A minibinder against ribosomal-protein-serine acetyltransferase

The surface covered by the binder was formed mainly by one helix face and neighbouring loops of ribosomal-protein-serine acetyltransferase from Gammaproteobacteria. It mixed aliphatic side chains with charged ones.

Target sequence: MLPEIETERLILRAPKLGDEKPLNQAINRSLPELQRWMPWANDPSMQPTIRYVKEGITSWGLDVPRDFPMVIIHKESQHIIGASGFNDRSKPEVPLFEIGYWLETAFTGQGLATEMVHALTRFAFESFKAARVQIVTQVGNEASRRVAEKCGFILEATLKNYCVDSLSGKPSDDWIFVRFTE

Starting minibinder, 93 residues: DRRERLRAEAREEARLAEELLRANGMDDLADELVEDFDSFDFDEEELVFLKVAIRNFQEIKEDNGLDSDEVREFLEFIFGDYREERRRSSSSQ

In silico complex, binder last:
Amino acid sequence: MLPEIETERLILRAPKLGDEKPLNQAINRSLPELQRWMPWANDPSMQPTIRYVKEGITSWGLDVPRDFPMVIIHKESQHIIGASGFNDRSKPEVPLFEIGYWLETAFTGQGLATEMVHALTRFAFESFKAARVQIVTQVGNEASRRVAEKCGFILEATLKNYCVDSLSGKPSDDWIFVRFTE
Amino acid sequence: DRRERLRAEAREEARLAEELLRANGMDDLADELVEDFDSFDFDEEELVFLKVAIRNFQEIKEDNGLDSDEVREFLEFIFGDYREERRRSSSSQ
């Protein structure tokens, strides 16, 4: 059975048939912010979104999922306002889970990312029995840094030349924020 | 054996969708669904996708009614790549 994570204002659940259009609409309302940090947002057409939904449906159905994608639903509006979950850099055999997410621009700055990251972190420790939960973000993404810090993640490392900066096309550094079982 | 189990599970969803389509007077589309499912060779991941996608389609359409253009669009969504591959295999490139 697929997990459904409920918070005060959000529902996080696996992608399903029919999510493609509302998810793509949220992406297209958010392009300036997404394109700053997220190379996949450079193609805002339906095809990458359709692929995300199909691959998500498939991954959750596997005996050993490749990743754990979840759409973000805002309870009050009932709209899809982003995507989240544990990405394909997760290592369930450790168990290690890496949180990834984005929120539609209109829903940023309201504590929703912090609320969601708290819930995903709790789920990883309690349900997935994670030994390690991490958030990896490009150096300079201060919004993502603040969310990680508010959720009790500690900066473990700064990896030099570990990603490509979307604006310059040149190597950039990543922060690795971490929490451990205790 | 595992592939056979997954195929049987996905085939059951296809059977239920076939019944829904025929109940709504869409026998040609029901035939397309069954013929394509039975004729194409799917790996384990593809069978997982088909099982979930066909089930989701049935749930949505039980609540909202059926439109034959939407059914055609759905069949193209799940089988389109295989239909295209079949066409390429049947003709010289």
């Amino acid at each position: 059975m697929l997990p459904e994570i409920e918070t005060e204002r959000l529902i996080l659940r696996a992608p399903k048939l029919g999510d493609e259009k509302p998810l793509n609409q949220a992406i297209n309302r958010s392009l300036p912010e997404l394109q700053r940090w997220m190379p996949w947002a450079n193609d805002p057409s339906m095809q990458p979104t359709i692929r995300y939904v199909k691959e998500g449906i498939t991954s959750w159905g596997l005996d050993v999922p490749r990743d754990f994608p979840m759409v973000i639903i805002h309870k009050e509006s009932q709209h899809i306002i982003g995507a989240s979950g544990f990405n394909d850099r997760s290592k369930p055999e450790v168990p290690l889970f890496e949180i990834g997410y984005w929120l539609e621009t209109a829903f940023t700055g309201q504590g929703l990312a912090t609320e969601m990251v708290h819930a995903l972190t709790r789920f990883a420790f309690e349900s997935f029995k994670a030994a390690r939960v991490q958030i990896v973000t490009q150096v300079g993404n201060e919004a993502s840094r603040r969310v990680a810090e508010k959720c009790g993640f500690i900066l473990e490392a700064t990896l030099k030349n570990y990603c490509v900066d979307s604006l310059s096309g040149k190597p950039s550094d990543d922060w690795i924020f971490v929490r451990f079982t205790e | 054996d595992r592939r056979e189990r997954l195929r049987a599970e996905a085939r059951e969803e296809a059977r239920l969708a076939e019944e829904l389509l025929r109940a709504n007077g869409m026998d040609d589309l029901a035939d397309e669904l069954v013929e394509d499912f039975d004729s194409f060779d799917f790996d384990e991941e593809e069978l997982v996708f088909l099982k979930v996608a066909i089930r989701n389609f049935q749930e949505i359409k039980e609540d909202n009614g059926l439109d034959s253009d939407e059914v055609r669009e759905f069949l193209e969504f799940i089988f389109g790549d295989y239909r295209e591959e079949r066409r390429r295999s049947s003709s010289s490139q």

On the target, the site comprised helical residues E20, K21, I50, V53, K54, I57, T58 and G61, and loop residues P15, K16, L17, G18, L62, D63 and R66. All structures and binding outcomes here were computed predictions, not measurements. Each round made substitutions in the working design, meaning the best binder so far. The starting binder could not be placed reliably on the target.

Round 1. V48→T added a hydroxyl in binder helix 3, where the valine's contacts were still undefined. Checked in silico, it looked like a downgrade. The variant had no reliable placement either, so contacts could not explain the loss.

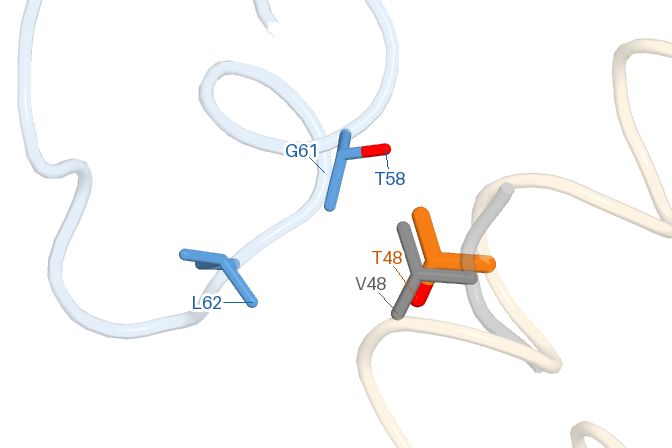
V48→T near target T58, G61 and L62, with the old side chain gray, the new one orange and target residues blue. The close-ups each come from a single predicted structure, whose polar contacts are dashed; the text goes by what most predictions agree on, which may be fewer bonds.

Round 2. S90→A removed a hydroxyl late in binder helix 4, from a serine with no assignable partner. The variant was predicted to bind about as tightly as the working design and was not kept. A90 made no lasting target contact, which probably explained the indifference.

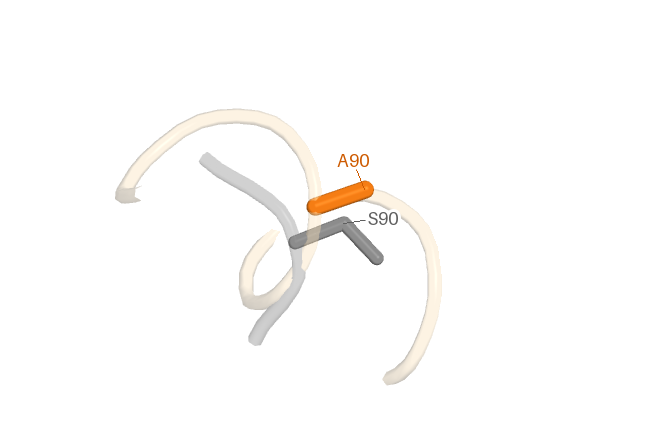
S90→A, with the old binder overlaid on the new pose and no target residue close enough to draw.

Round 3. V48→Q/F77→Y made positions in binder helices 3 and 4 more polar; neither had established contacts. On evaluation, this binder was expected to bind more weakly than the working design. Its placement stayed uncertain, and the two effects could not be separated.

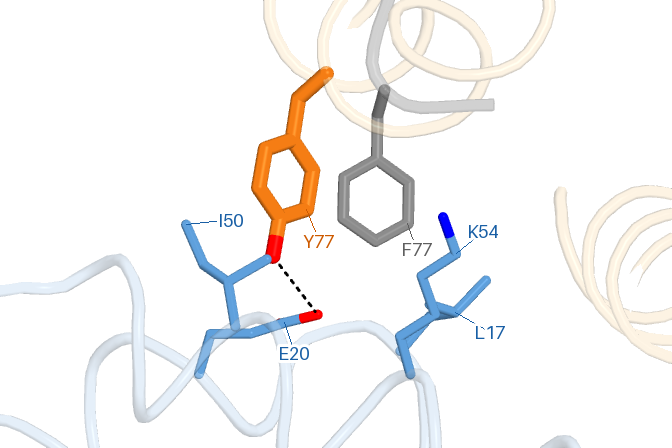
F77→Y with target L17, E20, I50 and K54.

Round 4. E45→Q neutralized a glutamate in binder helix 3 whose partners were unresolved. It left the modelled hold on the target looser. The charge may have mattered, but there was no trustworthy complex to show how.

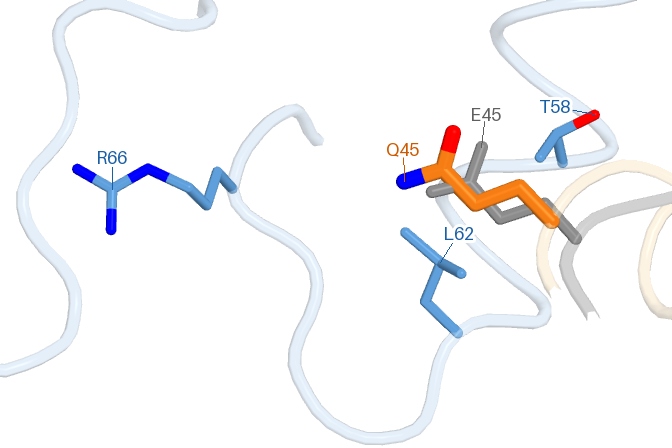
E45→Q with target T58, L62 and R66.

Round 5. F74→I exchanged an aromatic ring in binder helix 4, its contacts unknown, for a smaller branched chain. The computed verdict was a large gain, and the variant became the working design. The binder now took a defined position, with I74 against target L17. Phenylalanine may have been too bulky to let helix 4 settle beside that loop.

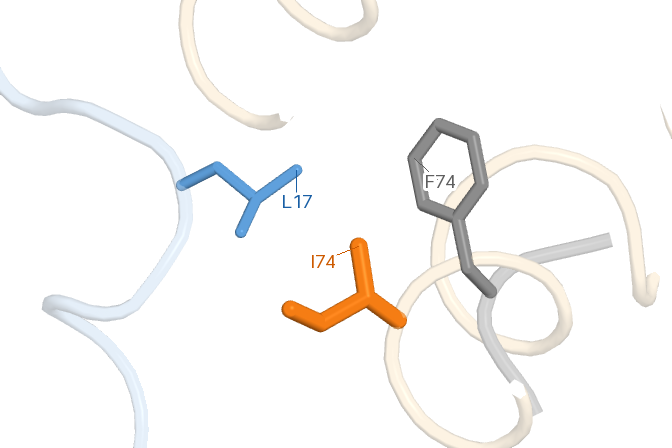
F74→I with target L17.

Round 6. S68→A changed a serine in binder helix 4 that had no persistent contact with the target. In silico it looked like a wash, and serine stayed. The alanine also lay outside the interface, so its greater helix preference apparently added little.

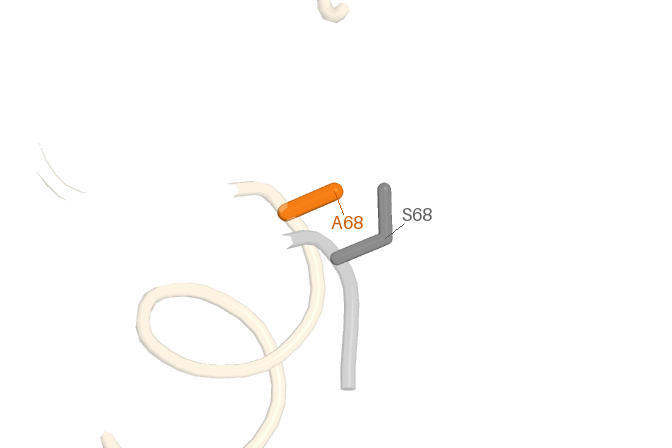
S68→A, with no target residue within drawing distance.

Round 7. V48→L lengthened a binder side chain that rested on target T58 and G61. The variant was predicted to bind far less tightly than the working design. L48 met target G61 and L62 but no longer T58. Glycine lets a neighbouring helix approach closely, and the longer leucine probably disturbed that fit.

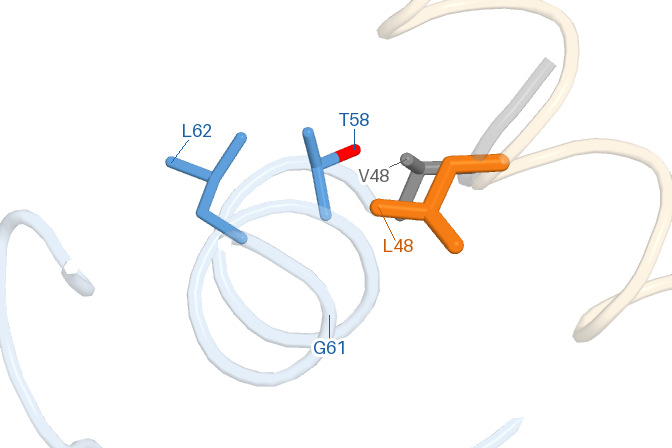
V48→L with target T58, G61 and L62.

Round 8. A53→F/F77→Q altered binder helices 3 and 4. A53 had only grazed target L17, while F77 lay against target L17, E20, I50 and K54 and made a backbone hydrogen bond to K54. This binder was expected to bind much more weakly, and it lost its defined position. Crowding at 53 or lost hydrophobic packing at 77 could each have been responsible.

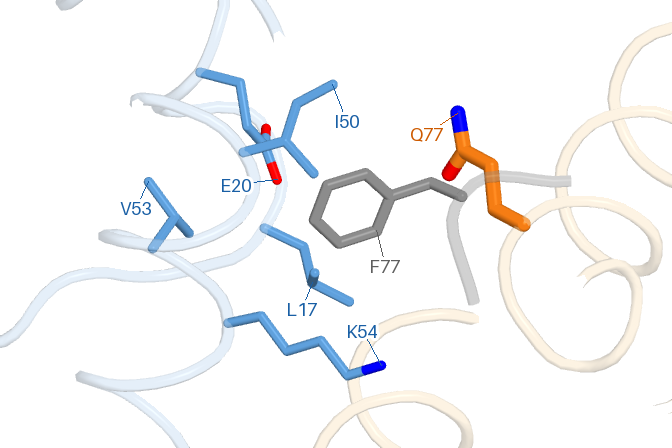
F77→Q with target L17, E20, I50, V53 and K54.

Round 9. F77→L replaced the same binder ring, which spanned target L17, E20, I50 and K54, with an aliphatic chain. It left the modelled hold about as it was, and phenylalanine stayed. L77 kept those partners except K54, while target L17 gained packing from binder A53 and lost it from binder I60. A smaller hydrophobe seemed adequate, given some readjustment.

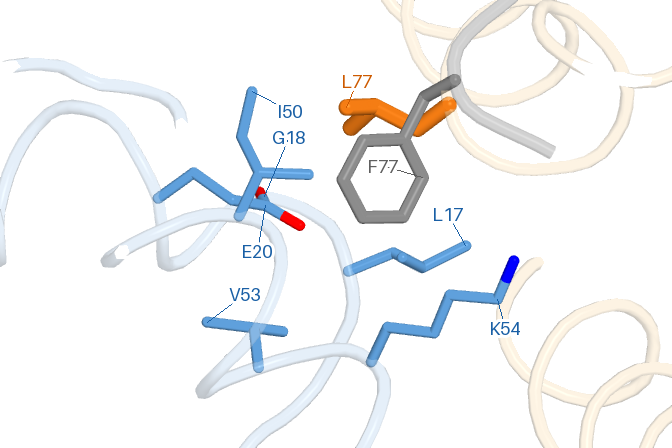
F77→L with target L17, G18, E20, I50, V53 and K54.

Round 10. E45→Q/F77→E removed one negative charge and introduced another. Binder E45 had leaned on target L62 and formed a salt bridge with target R66, while F77 covered the patch around target L17 and I50. The computed verdict was a large loss, with no dependable placement. Breaking the salt bridge and putting a carboxylate near target E20 were both plausible causes, the former consistent with round 4.

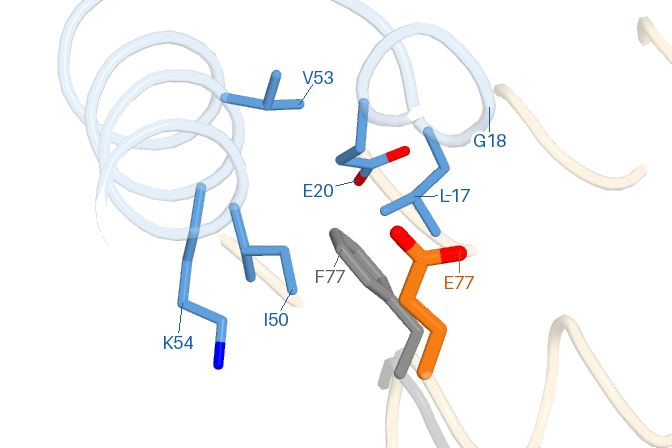
F77→E with target L17, G18, E20, I50, V53 and K54.

Round 11. A53→L enlarged the binder alanine that brushed target L17. Checked in silico, it looked like a severe downgrade. No reliable complex emerged. Together with round 8, this suggested that position 53 had little spare room, either against the target or within the binder.

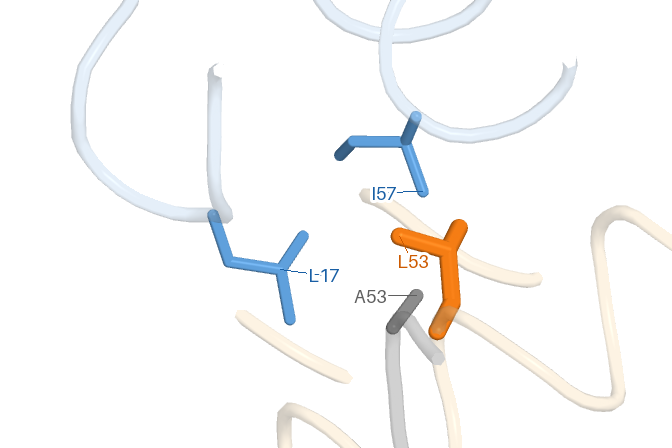
A53→L with target L17 and I57.

Round 12. F49→L removed a ring in binder helix 3 that lay across target K54 and I57. The variant was predicted to bind far less tightly and could not be positioned with confidence. The broad ring probably covered the lysine's hydrocarbon stem and the isoleucine in a way leucine could not, although the same exchange had been tolerated at 77.

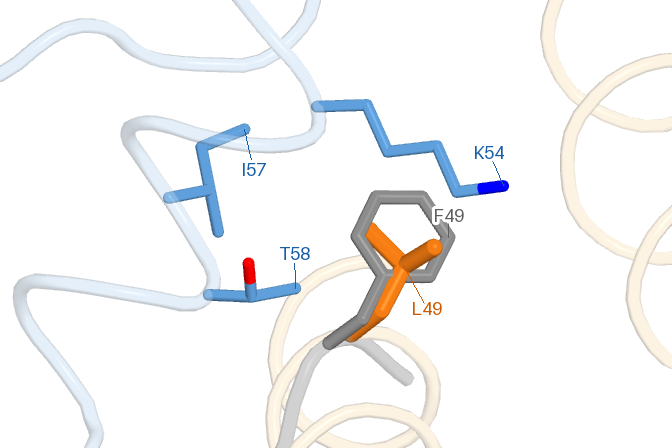
F49→L with target K54, I57 and T58.

Round 13. I74→H put a small polar ring where the binder's isoleucine touched target L17. This binder was expected to bind more strongly and became the working design. H74 still met L17, while binder N56 gained contact with target K16 and binder F77 with target V53. Histidine, smaller than phenylalanine and flatter than isoleucine, may have let both helices seat better.

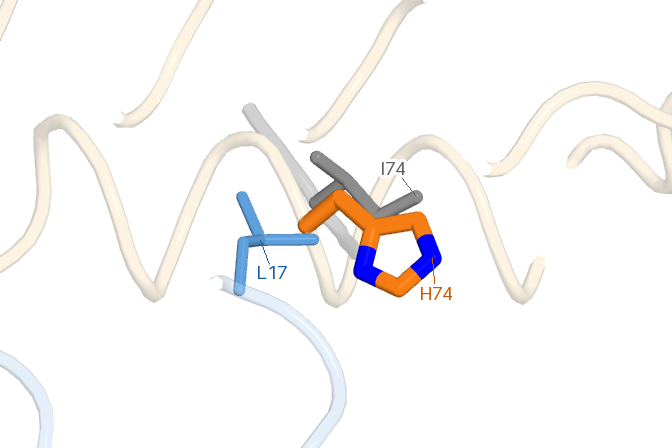
I74→H with target L17.

Round 14. K51→R kept the positive charge at a position in binder helix 3 that had no stable target partner. It left the modelled hold looser. R51 skimmed target G61, and binder E59 gained a salt bridge with target K16. These added contacts did not explain the decline.

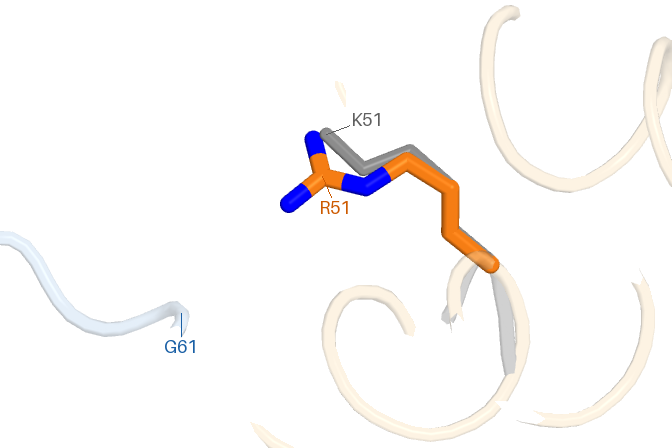
K51→R with target G61.

Round 15. V48→Y/H74→V changed the binder residues then resting on target G61 and L17, respectively. The computed verdict was a large loss, and the placement became uncertain. An oversized tyrosine would fit the result with leucine at 48, but removing the histidine could also have contributed.

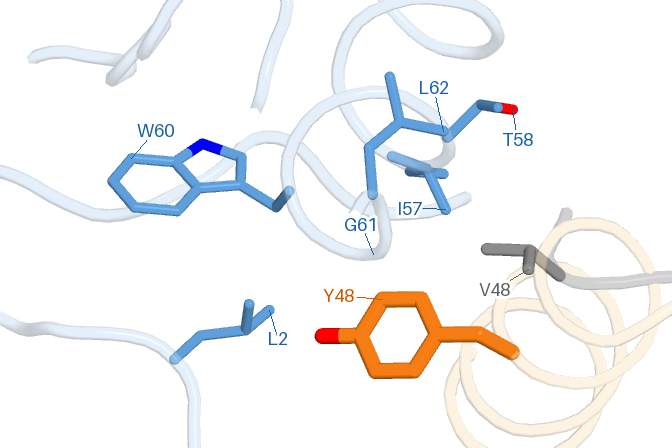
V48→Y with target L2, I57, T58, W60, G61 and L62.

Round 16. V52→T/E62→R changed binder helix 3, where V52 touched target I57 and E62 had no regular target contact. The variant was predicted to bind more tightly, and both substitutions were carried forward. T52, similar in shape to valine, stayed on I57, while R62 found no steady partner. The contacts revealed neither the reason nor which substitution helped.

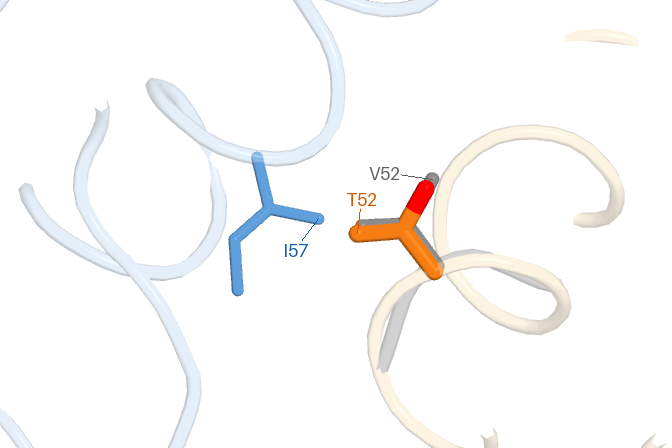
V52→T with target I57.

Round 17. N56→Q lengthened an amide in binder helix 3 that lay against target K16 and L17 and hydrogen-bonded to the L17 backbone. On evaluation, this binder was expected to bind more strongly, and it became the working design. Q56 kept the same partners and the hydrogen bond. Its extra methylene may have eased the geometry, though the contacts alone showed no cause.

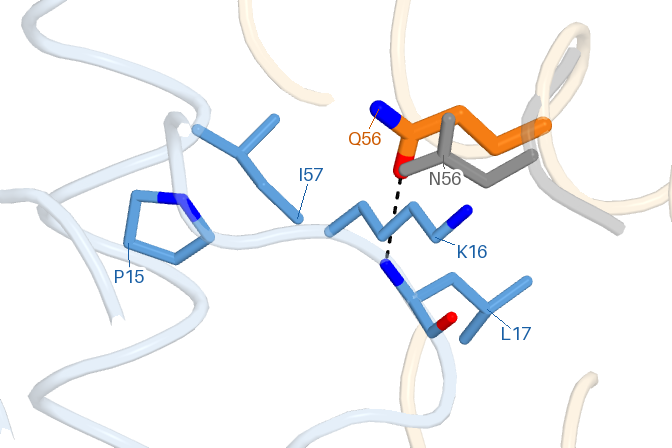
N56→Q with target P15, K16, L17 and I57.

The best design overall came from round 17 and carried V52→T/N56→Q/E62→R/F74→H. It was predicted to bind far better than the start, with a confidently modelled interface.

Final sequence: DRRERLRAEAREEARLAEELLRANGMDDLADELVEDFDSFDFDEEELVFLKTAIRQFQEIKRDNGLDSDEVREHLEFIFGDYREERRRSSSSQ

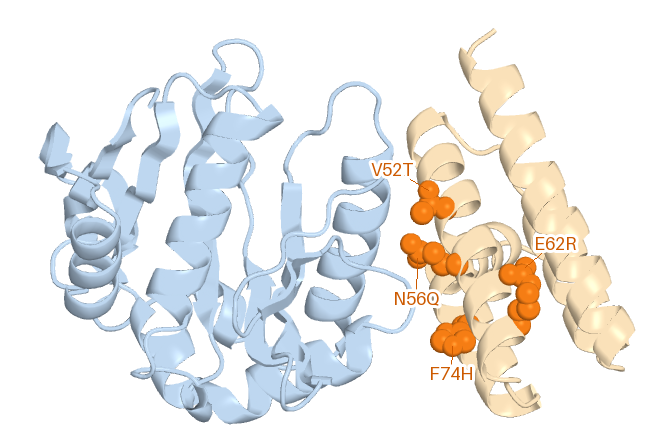
The final complex, with the target pale blue, the binder pale orange and side chains that differ from the start as orange spheres.

The predictions favored a binder that surrounded target L17 and followed the adjacent target helix, using its own helices 3 and 4. Binder Q56, I60, H74, F77 and I78 gathered around L17. Glutamine was preferred to asparagine at 56, and at 74 histidine was preferred to isoleucine and both to phenylalanine. Position 77 accepted phenylalanine or leucine. Along the target helix, the favored binder residues were aromatic F49 over target K54 and I57, compact T52 on target I57, and small, nonpolar V48 against target T58, G61 and L62.

Salt bridges bordered this patch, joining binder R2, E45, E73 and D81 to target D63, R66, K21 and K54, respectively. Of these binder residues only E45 was varied, and keeping its charge was favored. The predictions argued against bulk at binder 53, larger or polar side chains at 48, leucine at 49 and arginine at 51. Polar replacements at 77 also fared poorly, though they were only tried alongside other substitutions.